# A nanobody against human SETD9, residue by residue

The starting design was a 120-residue nanobody that sat across a helix and the adjoining loop of human SET domain-containing protein 9 (SETD9). All structures and outcomes here were computed, and none was measured.

Target sequence: MPGRLLRGLWQRWRRYKYRFVPWIALNLSHNPRTLRYVPEESKDKVISDEDVLGTLLKVFQALFLNDFNKQSEILSMLPESVKSKYQDLLAVEHQGVKLLENRHQQQSTFKPEEILYKTLGFSVAQATSSLISAGKGVFVTKGLVPKGAVVSMYPGTVYQKYEPIFFQSIGNPFIFRCLDGVLIDGNDKGISKVVYRSCNGRDRLGPLKMSDSTWLTSEIHNPLAVGQYVNNCSNDRAANVCYQEFDVPAVFPIELKQYLPNIAYSYDKQSPLRCVVLVALRDINQGEELFSNYYTIVS

Starting nanobody: QVQLQESGGGLVQPGGSLRLSCAASGFRFSYDSMNWVRQAPEKGLEWVSSVRSEGGDTYYKDSVKGRFTVSRDNAKNTLYLQMNSLKPEDAAQYYCAKYTMRKEWGFDYRGQGTQVTVSS

Here is the predicted structure of the unmutated complex.
Amino acid sequence: MPGRLLRGLWQRWRRYKYRFVPWIALNLSHNPRTLRYVPEESKDKVISDEDVLGTLLKVFQALFLNDFNKQSEILSMLPESVKSKYQDLLAVEHQGVKLLENRHQQQSTFKPEEILYKTLGFSVAQATSSLISAGKGVFVTKGLVPKGAVVSMYPGTVYQKYEPIFFQSIGNPFIFRCLDGVLIDGNDKGISKVVYRSCNGRDRLGPLKMSDSTWLTSEIHNPLAVGQYVNNCSNDRAANVCYQEFDVPAVFPIELKQYLPNIAYSYDKQSPLRCVVLVALRDINQGEELFSNYYTIVS
Amino acid sequence: QVQLQESGGGLVQPGGSLRLSCAASGFRFSYDSMNWVRQAPEKGLEWVSSVRSEGGDTYYKDSVKGRFTVSRDNAKNTLYLQMNSLKPEDAAQYYCAKYTMRKEWGFDYRGQGTQVTVSS
């Protein structure tokens, strides 16, 4: 066989082996986050997709208006009708900032967690977990989370069920498995971080980012994007949030995609981008840690 | 070593047309979104158009939409910009550009550019 033909067959094998080798076999079963299953009779969705979308649009629009200087480049690429909308909203926002001037010092911008509080009536943040061995957790830092509210998002690179996830899956406790086999790699370190950044750069359109990469840093622009640090419930800590899967609709505003903490591993026009939100199962008070009925498939 | 080389600029009258080309090498061209940017005298870089990988969607700055068409030929590693109905405000140095895995804002790689001049 000519070397060119053998090299071609070798390249095809290298591409396909990741699709046929179960990633779960490379991710050994000592991860306690994978010990729980969702019963088949459990509801997959606690709130409607319309409610999820409405909440995300409300938060993302508020974040967009808050970062006025950066948005001028993005506004230059938007249709006039969309630019007019944001010009009107910016005028109202400036009036609001002026009224609060004495409390916030002549600043036209707030921290993302403050925007979250002003928009949803509560704020969340990561901190050292109340569980000794869990490392980080996620807490309600301000306000009250009402039952059925979207509290957080699970960040990361999204793999369709046959796409290869290999080295980044080894020893990775942040792989979220959707009910249909879609995987989200929420690890903010190592190979997972590099892969997410590569996909973000691949898809960037001039000044417009097609996903949020700041969840990988110490300066998070989308304060919902901390869901990978929500710990599993236990006998001693009942779940107060659940995971709910959500496909981003085609009509999602392009200028707000920069706040989605998810990006597809490979470009696929036929598949919508999968996101996962965390939804409150009950009212959650200020100071409480979030605990989920999380299900990760790791063998 | 990413290399981008623009060509096809020149002098044209208002309402005229030009087709810019960008020869790419040193990276997997078919995998990346590619961009056209321009710089007029005493102005910063301005994004003009983008095309996603593998015959993907095209995007345009509103002021050039309907007049400019971006395309790519992944077999030839070449990016194109067809510019019709050119206006004096389109005169600029045109660059093809891409982003990389670097953490920085702005474009990481661009060529030396090609000059487009629009005058009667």

Numbering runs sequentially along each chain, without an antibody scheme. The binder's CDR2 residues Ser50, Arg52 and Tyr59 gathered around target Leu205, while framework Trp47 lay against target Met77, Gly206 and Pro207. Ser33 in CDR1 hydrogen-bonded to the target backbone at Arg202, as binder Asn35 and Tyr99 did at Gly206. In CDR3, Met101 met target Val194, Trp105 rested on Arg204 and Lys209, and Phe107 touched Gly206.

## CDR2 and the middle of CDR3

The first mutant, Val51Leu + Met101Gln, was expected to bind about as well as the start, which remained the working design. Val51 had made no lasting contact, while Met101 had offered target Val194 a nonpolar partner. The mutant could not be placed reliably, so what the polar glutamine did there was unclear.

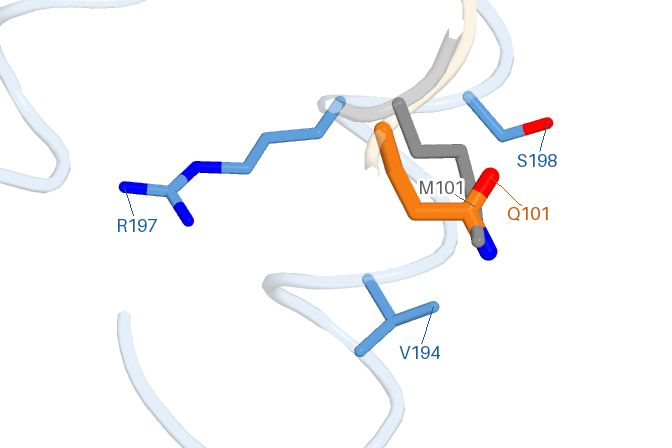
Met101Gln, with the old side chain gray, the new one orange, and target Val194, Arg197 and Ser198 blue. Dashes in these pictures mark polar contacts in a single prediction; only those that persist from model to model count as bonds in the text.

Val51Ala + Trp105Gln also left predicted binding about where it was. Position 51 stayed out of contact, glutamine gave up the indole's packing against target Arg204 and Lys209, and binder Met101 and Phe107 lost their packing too. New polar links may have compensated: binder Glu54 formed a salt bridge with target Lys269, and Arg52 a hydrogen bond with target Tyr267.

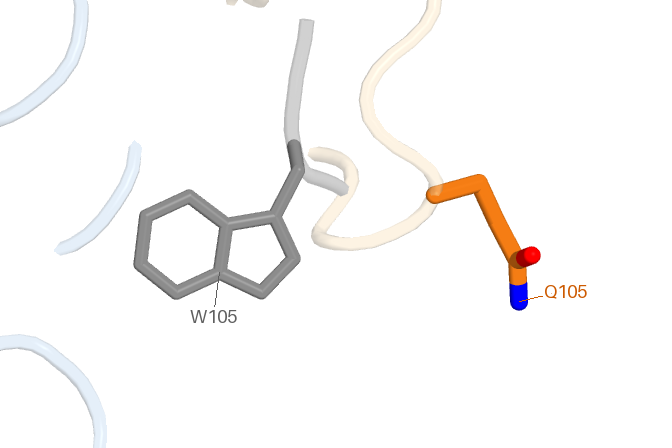
Trp105Gln, with the old binder laid onto the new pose.

With Val51Ile + Lys103Ser, the nanobody was expected to be a stronger binder, and this became the working design. Ile51 just grazed target Leu205, neither residue at 103 held a contact, and some contacts elsewhere disappeared, so the interface offered little explanation. Removing a positive charge near a basic surface may have helped, but neither change was tested alone.

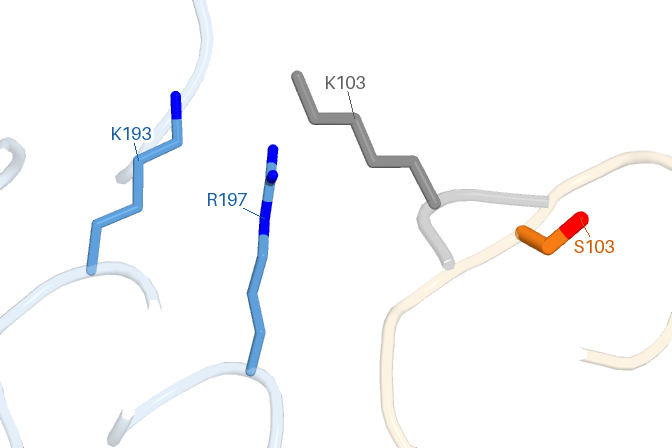
Lys103Ser, shown with target Lys193 and Arg197.

Glu54Arg made no real difference to expected binding and was not kept. A hydrogen bond to target Tyr267 gave way to packing against the same residue. Tolerance of a charge reversal suggested that this position was undemanding.

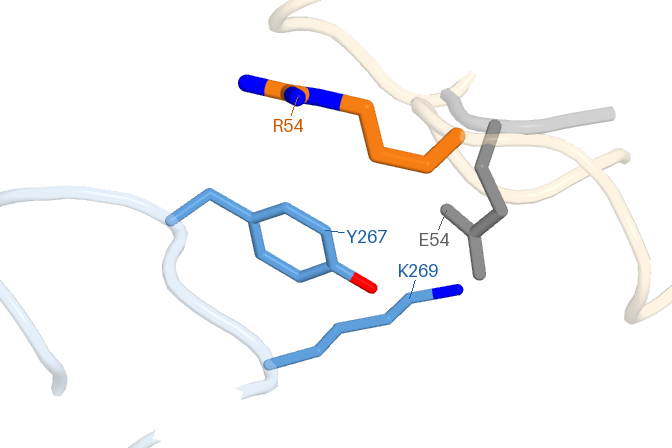
Glu54Arg beside target Tyr267 and Lys269.

Arg52Thr was expected to give a stronger binder and was carried forward. Arginine had lain against target Leu205 and Tyr267 and hydrogen-bonded to the latter, whereas threonine kept only the leucine contact. A compact, neutral side chain probably suited the spot better, since the arginine had come close to target Lys269 or Lys257 in earlier mutants.

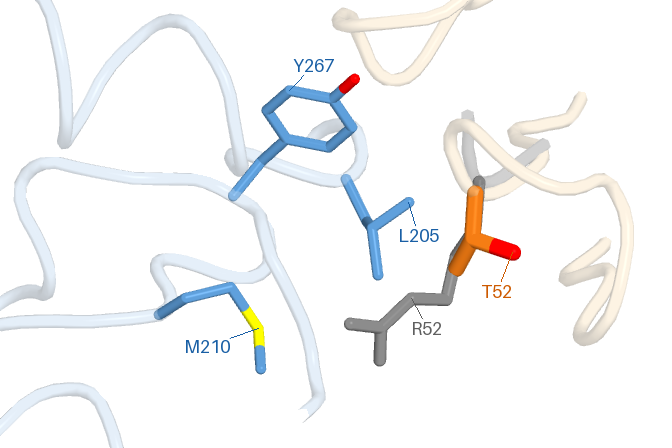
Arg52Thr among target Leu205, Met210 and Tyr267.

## Around the target's Arg202 and Leu205

The Thr100Leu mutant was expected to be a much weaker binder. Threonine, in CDR3, had only brushed target Arg197 and Gly201, and the leucine version had no dependable pose. Such light contacts did not account for so large a loss.

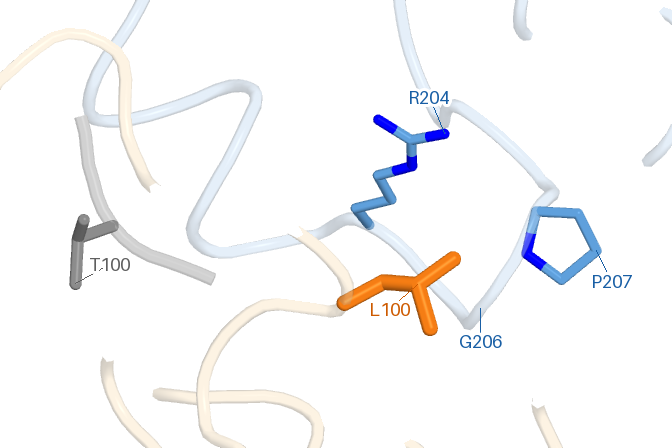
Thr100Leu with target Arg204, Gly206 and Pro207, the old binder overlaid on the new pose.

Ser33Asp + Thr52Val likewise produced a far weaker predicted binder. Ser33 had paired backbone to backbone with target Arg202, and Thr52 had touched target Leu205, but the mutant's placement was uncertain. Burying a carboxylate near backbone carbonyls could be costly, as could losing the threonine hydroxyl, and the two effects could not be separated.

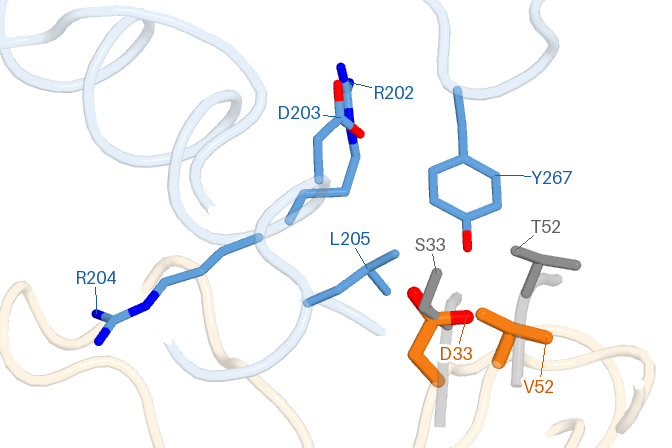
Ser33Asp + Thr52Val with target Arg202, Asp203, Arg204, Leu205 and Tyr267.

For Ser33Tyr, expected binding was essentially unchanged, and serine stayed. The backbone bond to target Arg202 survived, and the ring added packing along Asp203, Arg204 and Leu205. Losses elsewhere may have offset this, including the salt bridge from binder Asp62 to target Lys83. There was evidently room for a large side chain, though no net reward.

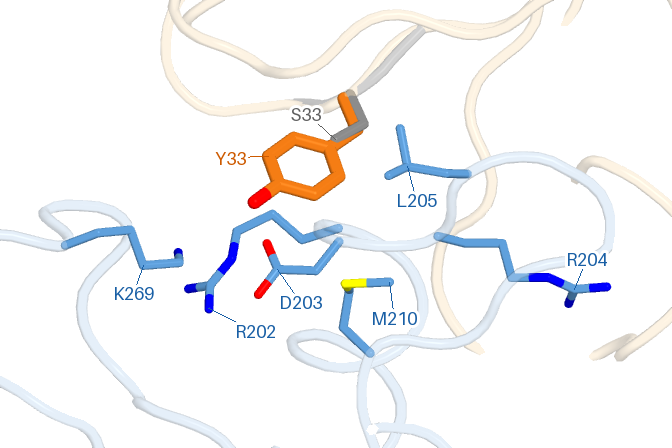
Ser33Tyr alongside target Arg202, Asp203, Arg204 and Leu205.

Tyr59His was expected to make a much weaker binder. The tyrosine had spanned a hydrophobic patch formed by target Met77, Leu205 and Ile254, and with histidine no convincing pose emerged. The smaller, more polar ring probably covered that patch poorly.

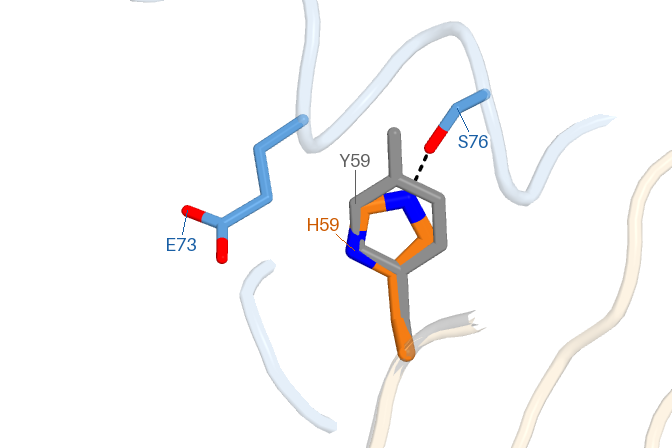
Tyr59His with target Glu73 and Ser76, the old binder overlaid on the new pose.

## The target's Arg197 helix and Gly206 loop

Met101Trp + Arg102Asp was expected to be a stronger binder and became the working design. Methionine had by now only skimmed target Val194 and Arg197, whereas tryptophan settled against Arg197. Arg102 had had no stable partner, but aspartate hydrogen-bonded to target Asn200 and Ser213, and its backbone bonded to Arg197. An acid plausibly suited this basic, polar stretch, although either change could have contributed.

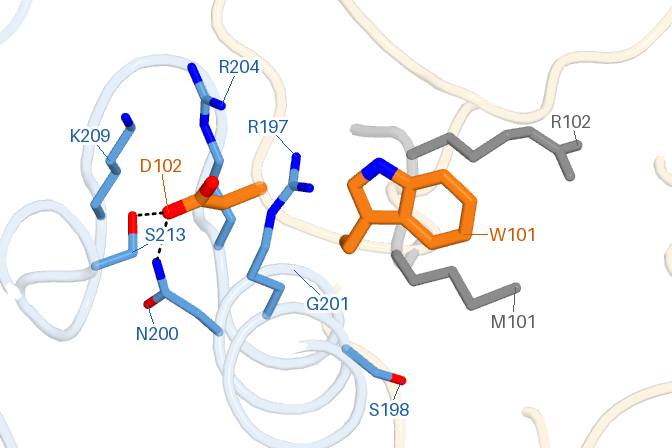
Met101Trp + Arg102Asp with target residues including Arg197, Asn200 and Ser213, the old binder overlaid on the new pose.

Predicted binding fell sharply with Trp101Lys + Asp102Arg. The pair removed both the ring against target Arg197 and the carboxylate serving Asn200 and Ser213, and left no trustworthy pose. Repulsion between the new positive charges and the basic helix was a likely cause.

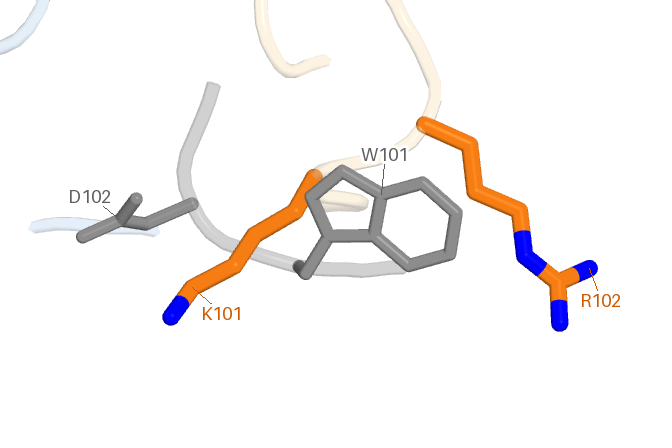
Trp101Lys + Asp102Arg, with the old binder superposed on the new pose.

Ser50Thr was expected to be a far weaker binder. Like serine, threonine touched target Leu205 and hydrogen-bonded to the Gly206 backbone. Nearby, however, binder Ser33 and Asn35 lost their bonds to the target backbone at Arg202 and Gly206, and new contacts from binder Glu54 and Glu104 did not make up for it. The extra methyl group may have wedged a tight part of the interface out of register.

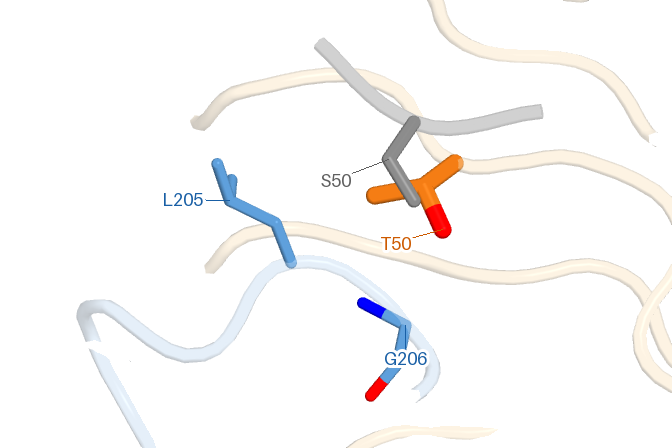
Ser50Thr next to target Leu205 and Gly206.

A much weaker binder was also expected from Ile51Gln + Asp102Arg, which could not be positioned with confidence. Ile51 had made only glancing contact with target Leu205, whereas Asp102 had engaged target Arg197, Asn200 and Ser213. Arginine at 102 had now appeared in two sharp declines, making it the likelier culprit, though never in isolation.

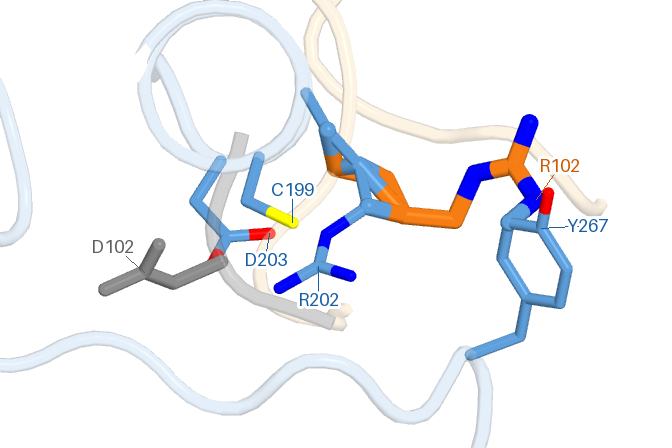
Asp102Arg with target Cys199, Arg202, Asp203 and Tyr267, the old binder overlaid on the new pose.

Asp32Tyr + Ser50Ala was expected to yield a stronger binder, and both changes were kept. Tyr32 lay against target Arg202, which aspartate had scarcely reached. Ala50 retained the contact with target Leu205 while giving up the hydrogen bond to Gly206. Binder Ser33 gained a bond to the backbone of target Asp203, and framework Lys65 reached target Met77 and Leu78. Credit could not be divided, but small size at 50 seemed to matter more than a hydroxyl.

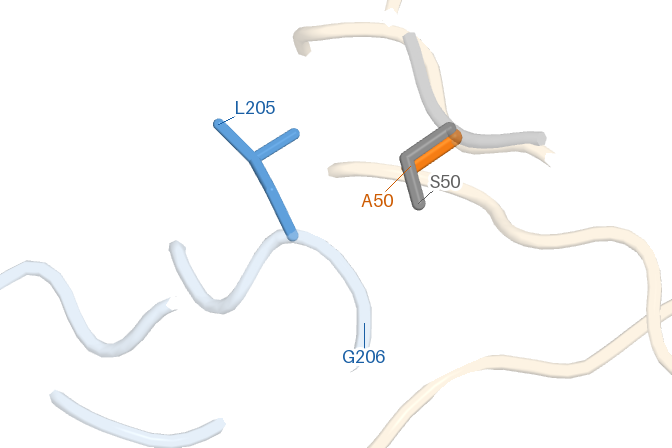
Ser50Ala next to target Leu205 and Gly206.

Thr100Tyr + Trp101Tyr came out level with the working design in predicted binding and was not adopted. Tyr100 lost threonine's faint touch on target Ser198. Tyr101 preserved the packing on target Val194 and Arg197, adding Ser198 and a backbone bond to Gly201. Either aromatic seemed serviceable at 101, and the tolerance of tyrosine at 100 argued against bulk alone as leucine's problem there.

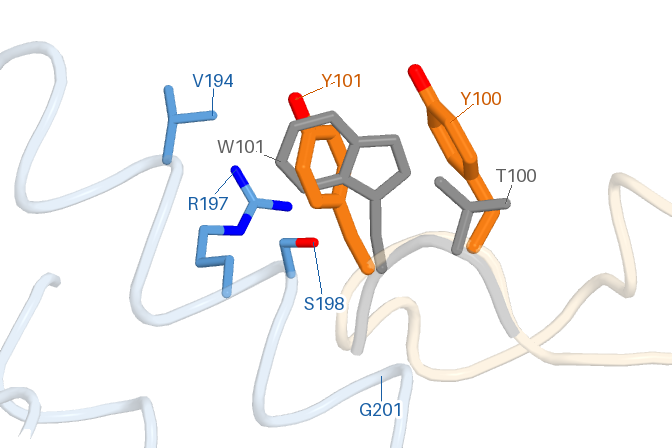
Thr100Tyr + Trp101Tyr with target Val194, Arg197, Ser198 and Gly201.

Asp102Leu was expected to be a weaker binder. In the working design, aspartate formed a salt bridge with target Arg197, leaned on Asn200 and hydrogen-bonded to Ser213. Leucine, similar in shape but nonpolar, held none of these contacts, which pointed to the value of the carboxylate.

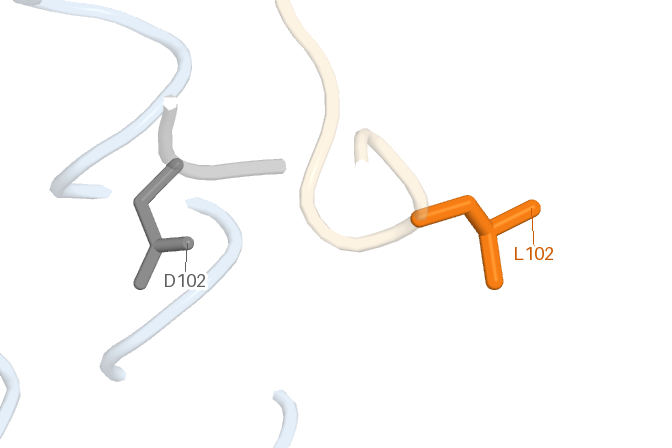
Asp102Leu, with the old binder laid onto the new pose.

Asp102Tyr also weakened expected binding, so aspartate stayed. The ring merely brushed target Pro2 and Arg197, and the links to Asn200 and Ser213 were gone. A hydroxyl on a long, neutral side chain apparently could not replace a short acid.

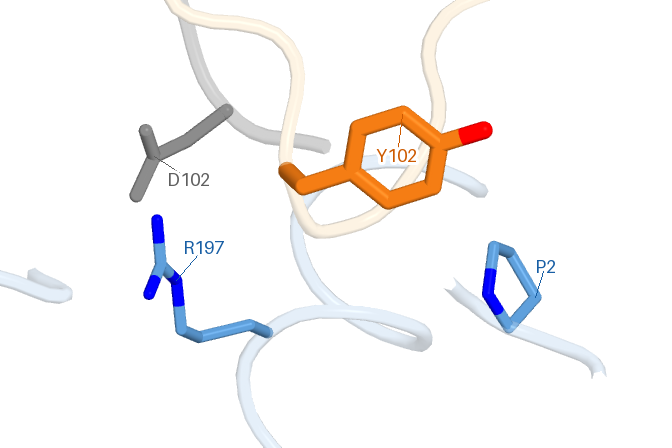
Asp102Tyr with target Pro2 and Arg197, the old binder overlaid on the new pose.

## The interface as a whole

The best design carried Asp32Tyr + Ser50Ala + Val51Ile + Arg52Thr + Met101Trp + Arg102Asp + Lys103Ser. It was expected to be a much stronger binder than the start, and its interface was modelled with confidence.

Final nanobody: QVQLQESGGGLVQPGGSLRLSCAASGFRFSYYSMNWVRQAPEKGLEWVSAITSEGGDTYYKDSVKGRFTVSRDNAKNTLYLQMNSLKPEDAAQYYCAKYTWDSEWGFDYRGQGTQVTVSS

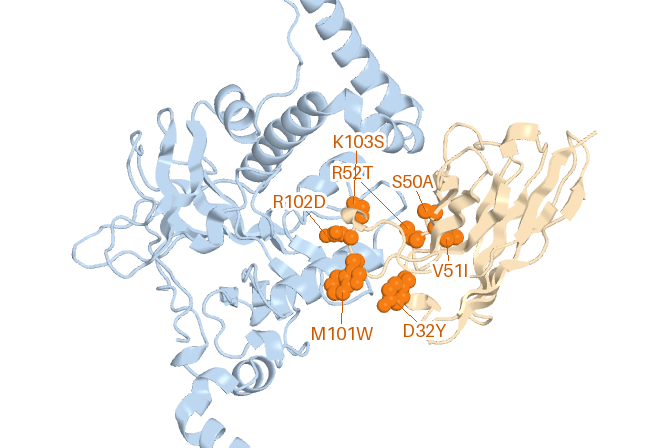
The final complex, with the target pale blue, the binder pale orange and side chains that differ from the start as orange spheres.

The predictions favored a close fit around the target's Leu205 and Gly206, with a very small binder residue at 50, a compact neutral one at 52 and tyrosine at 59. Binder Ser33, Asn35 and Tyr99 bonded to the target backbone, and Trp47 covered the neighboring nonpolar surface, although of these only Ser33 was varied. Along the target's basic helix, the preferred pattern was an aromatic at binder 32 against Arg202, another at 101 against Val194 and Arg197, and aspartate at 102 to meet Arg197, Asn200 and Ser213.

The predictions disfavored threonine at binder position 50, histidine at 59, leucine at 100, and leucine or tyrosine at 102. On the less direct evidence of paired changes, they also argued against positive charges at 101 and 102, and against aspartate at 33 combined with valine at 52.